Scientist: The surface this nanobody covers is a helical face, with neighbouring strands and a short loop, on UPF0235 protein AJ81_00340 from Thermotogaceae.

The target sequence is: MARVRIKVNPGARHESIEVMGDGTIKVGVTAPAVEGKANDAVCELLAKRLSLRKSDVKIVAGKTSKLKQMELPLSLEEIYRRLNRPPESRVVK

The starting nanobody is: QLQLVESGGGLVQAGGSMRLSCAASRNIKDFVLGWHRQAPGKQRELVAKILFVIISYADSVKGRFTISRDNTKNTVYLQMNSLKVEDTAVYYCAALDLITYPDYWGQGTQVTVSS

Structure prediction before any mutation:
């Protein structure tokens, strides 16, 4: 189990996941900033991206905040490896 | 507490190569690791960072610099090739704890590229 920081952008035009420079995972969802809906969309998107069941993805802090902590049944290394798919081991894009 | 100590800086001719090392006082596995630099009269800028398999570089160094790490030695490296006079700066090692969030910084090492 590992805990990661998430920054949520609700009501975005497109779904997105981006790893920010400090390791924070920025998640854009189209769901509105109505409590529960954006959180549910974030969990669904991360579960899909990380090849986990939705029930494996839990918000453990910041449920009413755009800055959240989530707990996942993966190591930190495996989480960031999966977020980097299809991964490029090249230094520059 | 994490302590970072840079080494490997010095004087090098333009076109040359240099490798910087940053020794950490404990395990750095779960850190965002990076190199920053500050040239005289300029603001400190990010040069390179590494988080597990995720690596990024400043545009000015892409293709010339390579960041790497060795978790068994608690060390992060910056290989600098095809050095230019504009690469002259103090280079700082930085680490950001993914879990608790504090930043850690080394004291810096001077790199001087002469024409």
């Amino acid at each position: 189990m590992a805990r990661v920081r998430i920054k949520v952008n609700p009501g975005a035009r497109h779904e997105s996941i981006e790893v920010m420079g400090d390791g924070t995972i920025k998640v854009g969802v189209t769901a509105p900033a109505v409590e529960g809906k954006a959180n549910d969309a974030v969990c669904e998107l991360l579960a899909k991206r990380l090849s986990l069941r939705k029930s494996d993805v839990k918000i453990v802090a910041g449920k009413t905040s755009k800055l959240k902590q989530m707990e996942l049944p993966l190591s930190l290394e495996e989480i960031y490896r999966r977020l980097n798919r299809p991964p490029e081991s090249r230094v520059v894009k | 507490q994490l302590q970072l100590v840079e080494s490997g800086g010095g004087l090098v001719q333009a076109g040359g190569s240099m490798r910087l090392s940053c020794a950490a006082s404990r395990n750095i596995k779960d850190f965002v690791l990076g190199w920053h630099r500050q040239a005289p009269g300029k603001q400190r800028e990010l040069v390179a960072k590494i988080l597990f398999v995720i690596i990024s570089y400043a545009d000015s160094v892409k293709g010339r610099f390579t960041i790497s790490r060795d978790n068994t030695k608690n060390t992060v490296y910056l290989q600098m090739n095809s050095l230019k006079v504009e690469d002259t700066a103090v280079y700082y090692c930085a680490a950001l704890d993914l879990i608790t969030y504090p930043d850690y910084w080394g004291q810096g090492t001077q790199v001087t590229v002469s024409s």

How do they meet?

Colleague: The binder's CDR2 lies against the target helix carrying L76, E77, Y80 and N84, while CDR3 reaches target R5 on a strand and D22 in the loop. Numbering is sequential along each chain, with no antibody scheme. The structures and outcomes are all predictions, with no measurements behind them.

Scientist: Binder F52 rests on target L76, E77 and Y80, L96 on D22, and Y101 on R5. How do F52Y, L96P and Y101E together affect binding?

Colleague: Predicted binding suffers. The mutant has no reliable placement on the target, so contacts cannot tell us which swap is responsible.

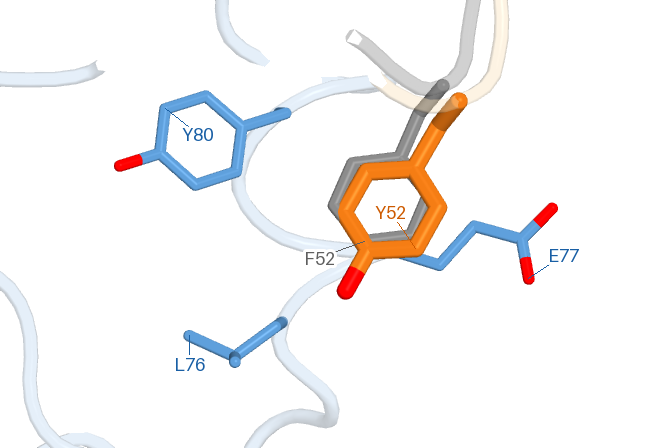
F52Y beside target L76, E77 and Y80, with the old side chain gray, the new one orange and target residues blue. Here and below, any dashes link polar atoms that lie close in one sampled model; the text counts only contacts that most of the models share.

Scientist: Binder V53 touches target N84, L96 touches D22, and D103 has no steady partner. What do V53D, L96N and D103Q do to the strength of the complex?

Colleague: They are predicted to strengthen it, and all three carry forward in the best design so far. D53 forms a salt bridge with target R81, despite sitting near the negative E77. N96 still meets D22, and Q103 stays free. Binder L98 gains contact with target Y80, while I54 loses V19. The salt bridge is a plausible cause, but no swap is isolated.

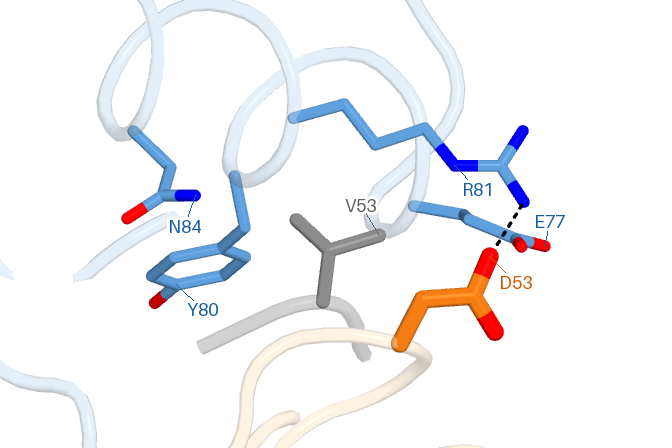
V53D with target E77, Y80, R81 and N84.

Scientist: Binder L51 and I54 lean on target Y80, I54 also meets N84, and D53 pairs with R81. Are L51W, D53E and I54T tolerated without loss of affinity?

Colleague: No, expected affinity falls sharply, and no dependable bound arrangement emerges. Tryptophan may crowd Y80 while threonine offers it less nonpolar surface, but that is conjecture.

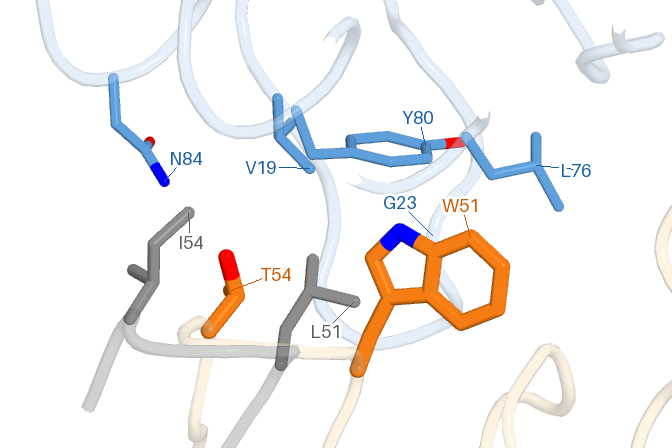
L51W and I54T with target V19, G23, L76, Y80 and N84.

Scientist: Binder D30 touches target L76, N96 touches D22, and Y101 lies against R5 and hydrogen-bonds to its backbone. Characterise the effect of D30S, N96P and Y101R.

Colleague: Computed binding suffers greatly, and the binder's position becomes uncertain. Proline could distort CDR3, and arginine could be repelled by target R5.

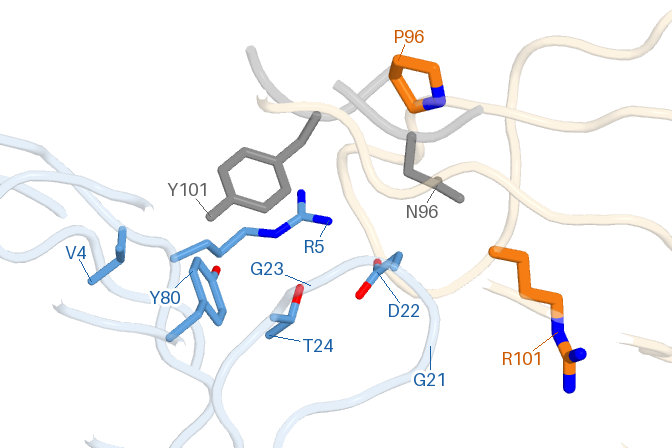
Y101R and N96P, laid onto the earlier design's pose, near target R5, D22 and Y80.

Scientist: What does Y101E alone do to the complex, replacing the tyrosine that holds target R5?

Colleague: It weakens the modelled complex. E101 only grazes R5, although the backbones of binder D97 and L98 gain hydrogen bonds to that residue. Glutamate looks like a natural partner for arginine, yet no salt bridge appears. The tyrosine's fit seems to matter more than an opposite charge.

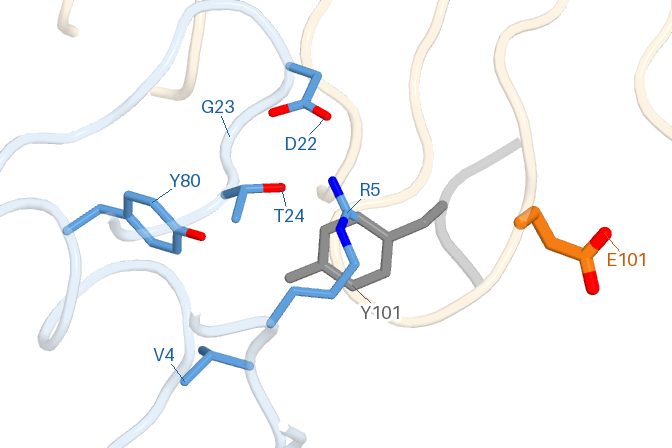
Y101E with target V4, R5, D22 and Y80.

Scientist: Binder I55 has no lasting contact with the target. Is I55T tolerated?

Colleague: Yes, with predicted affinity about unchanged. T55 has no steady partner either, which probably explains the indifference. The swap is not kept.

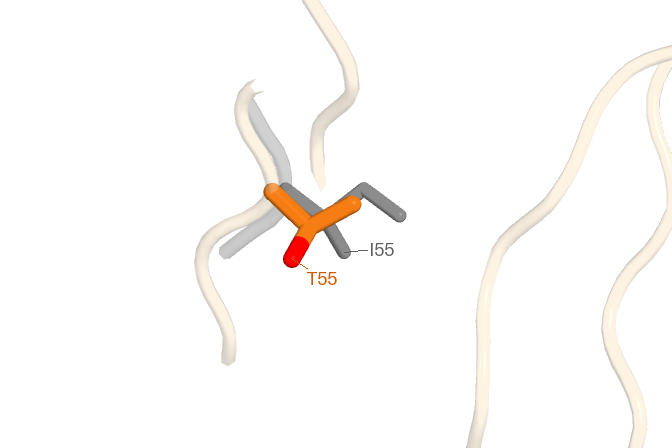
I55T, with no target residue close enough to be drawn.

Scientist: Binder K49 rests against G21 in the target loop. How does K49N affect binding?

Colleague: Binding is predicted to suffer. N49 hardly reaches G21, and a new salt bridge from binder K29 to target E77 does not make up the difference. Asparagine is probably too short to replace lysine's long chain here.

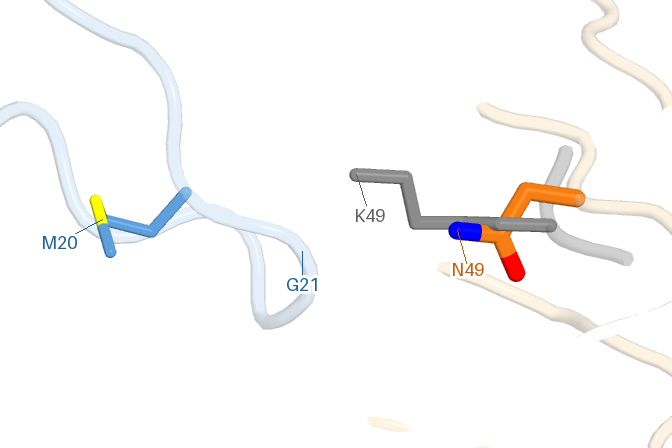
K49N with target M20 and G21.

Scientist: Binder L51 and F52 cover target Y80, F52 also meets L76 and E77, and D53 pairs with R81. What do L51N, F52T and D53K do to the complex?

Colleague: They greatly weaken it in the prediction, leaving no trustworthy placement. Smaller polar side chains would give up nonpolar contact with the helix, and lysine would face the positive R81. Either could contribute.

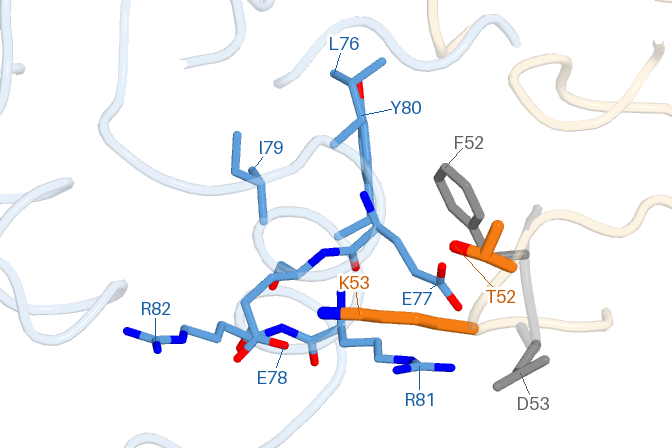
F52T and D53K, laid onto the earlier design's pose, near target L76, E77, Y80 and R81.

Scientist: Binder I54 sits against target Y80 and N84. Is I54R tolerated?

Colleague: Yes, expected affinity is about the same. R54 trades Y80 for target V19 and hydrogen-bonds to N84. Binder D53 also gains hydrogen bonds to N84 and is no longer close to E77, while K49 bonds to the backbone of target G21. These gains may only offset the lost Y80 contact and the cost of taking polar groups out of water. The design keeps I54.

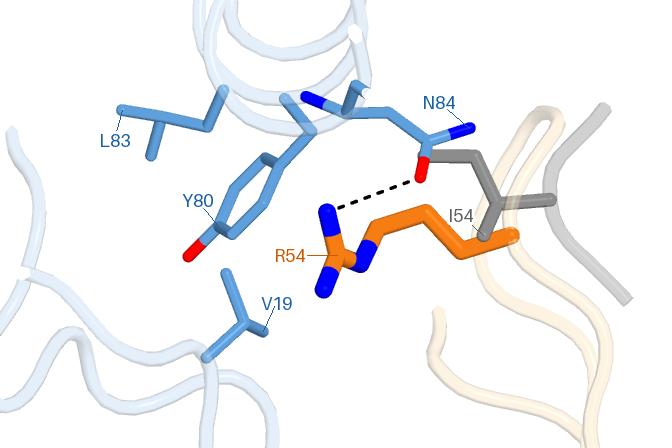
I54R with target V19, Y80, L83 and N84.

Scientist: Characterise the effect of Y101Q, at the tyrosine that lies on target R5 and bonds to its backbone.

Colleague: Modelled binding suffers. Q101 still rests against R5, but the hydrogen bond is gone. Contact alone seems insufficient, and tyrosine's rigid ring probably helps by holding its hydroxyl where the backbone can use it.

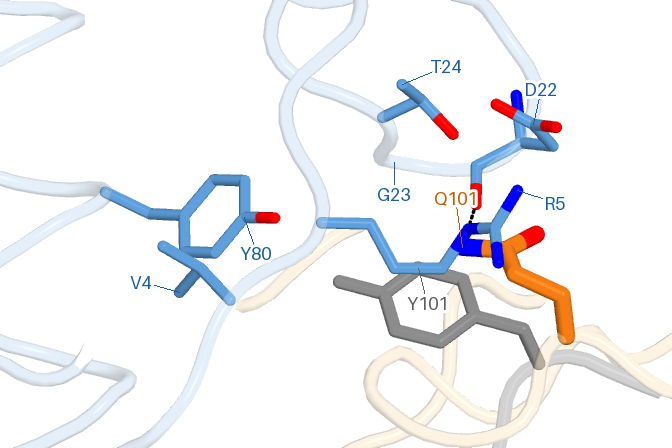
Y101Q with target V4, R5, D22 and Y80.

Scientist: Binder P102, in CDR3, makes no steady target contact. What does P102R do to the strength of the complex?

Colleague: It is predicted to strengthen it greatly, and this mutant becomes the best design so far. R102 has no steady partner either. Binder D53 is no longer close to target E77 and now only brushes R81. The contacts don't explain so large a gain, though altered loop flexibility or overall charge might.

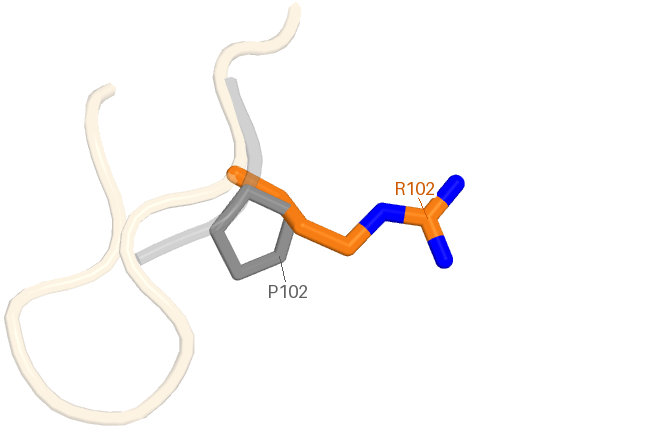
P102R, with no target residue near enough to be drawn.

Scientist: Binder V32 skims target G21, D22 and G23, L51 meets Y80, and D53 brushes R81. Are V32L, L51I and D53E tolerated?

Colleague: No, computed affinity drops. L32 settles against G21, I51 keeps Y80, and binder K49 hydrogen-bonds to the backbone of target V19. E53 forms a salt bridge with R81 but also comes near E77. That repulsion may contribute, as may the changed shapes at 32 and 51.

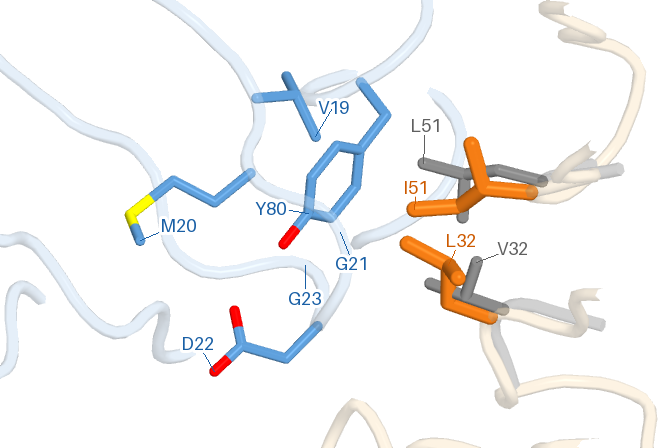
V32L and L51I with target V19, G21, D22, G23 and Y80.

Scientist: Binder D30 touches target L76, L98 touches Y80, and Y101 holds R5. How do D30R, L98Y and Y101W affect binding?

Colleague: Predicted binding suffers badly, with no convincing bound structure. The larger rings may not fit between CDR3 and the target, but their effect cannot be separated from the charge reversal at 30.

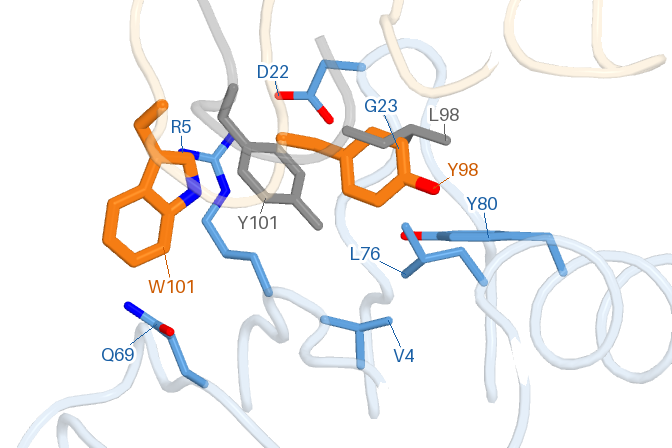
Y101W and L98Y with target R5, D22, L76 and Y80.

Scientist: With binder D53 grazing target R81, L98 on Y80 and Y101 on R5, what do D53Y, L98M and Y101Q do to the complex?

Colleague: They weaken the modelled complex considerably. Y53 hydrogen-bonds to target E77 and lies against R81, M98 keeps Y80, and binder I54 regains V19. However, Q101 scarcely meets R5, and binder N96 loses D22. Since Y101Q is unfavourable alone, it probably accounts for part of the loss.

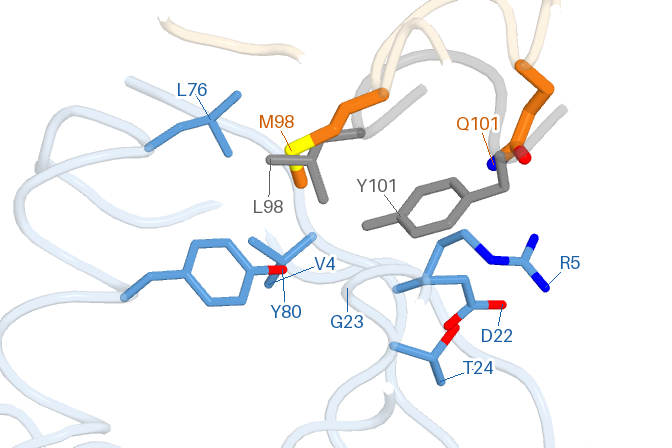
Y101Q and L98M with target R5, D22, L76 and Y80.

Scientist: Binder L51 meets target Y80, F52 spans L76, E77 and Y80, and Y101 bonds to R5. Are L51I, F52N and Y101E tolerated?

Colleague: No, predicted affinity falls steeply, and the binder cannot be placed with confidence. Removing both aromatic rings plausibly loosens its hold on helix and strand at once.

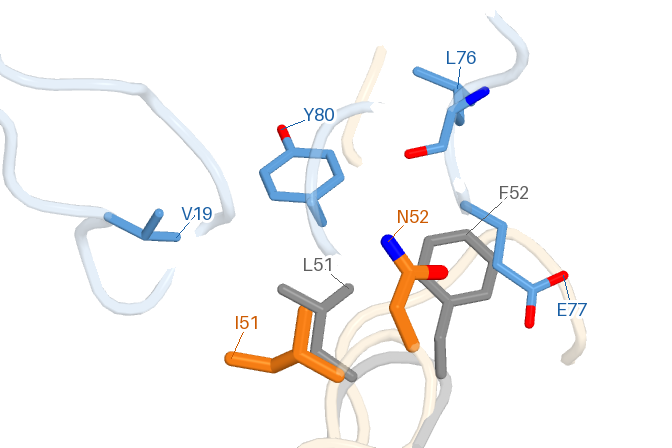
F52N and L51I, laid onto the earlier design's pose, near target V19, L76, E77 and Y80.

Scientist: Binder V32 skims target G21 to G23, I54 meets Y80 and N84, and L98 meets Y80. Characterise the effect of V32I, I54V and L98P.

Colleague: Expected binding suffers greatly. I32 skims the same residues, V54 touches target R81 and N84, and P98 shifts to L76. Binder D30 loses L76, D53 comes near E77 again, and Y101 gains D22 and G23. Positions 54 and 98 both leave Y80, a likely cost, and proline may also reshape CDR3.

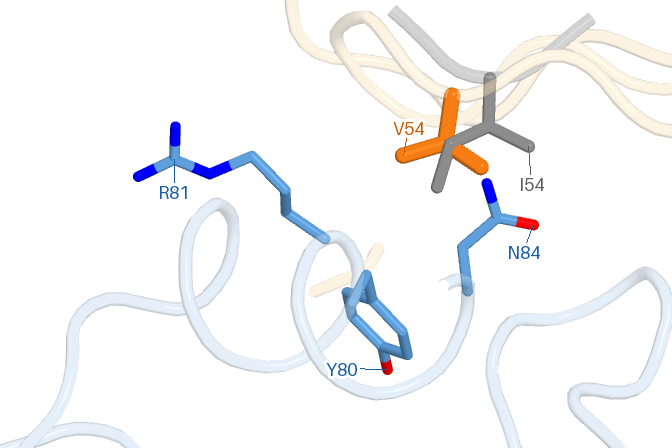
I54V with target Y80, R81 and N84.

Scientist: Which design comes out best overall?

Colleague: The one carrying V53D, L96N, P102R and D103Q. It is predicted to bind far better than the start, with a confidently modelled interface.

Its sequence is: QLQLVESGGGLVQAGGSMRLSCAASRNIKDFVLGWHRQAPGKQRELVAKILFDIISYADSVKGRFTISRDNTKNTVYLQMNSLKVEDTAVYYCAANDLITYRQYWGQGTQVTVSS

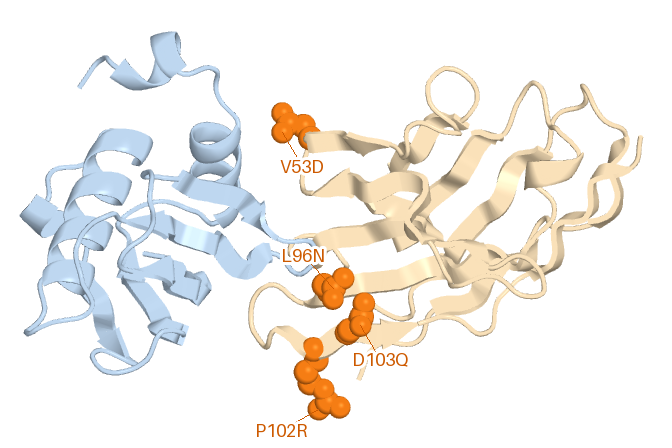
The whole final complex, with the target pale blue, the binder pale orange and side chains that differ from the start as orange spheres.

Scientist: So what does this target want from a binder?

Colleague: The predictions favour nonpolar cover around target Y80, supplied by binder L51, F52, I54 and L98, with F52 and D30 also meeting L76. Much of that evidence comes from combined swaps, and position 54 also accepts arginine. On the strand, they favour tyrosine at 101, lying against target R5 and hydrogen-bonding to its backbone. By the loop, lysine does better than asparagine at 49.

They also favour arginine over proline at 102, despite its lack of steady contact. D53 near target R81, N96 against D22, and Q103 are supported only as a group. The swaps to avoid are those that replace Y101 and, less certainly, those that put small polar residues at 51 and 52, place proline at 96 or 98, or push negative charge toward target E77.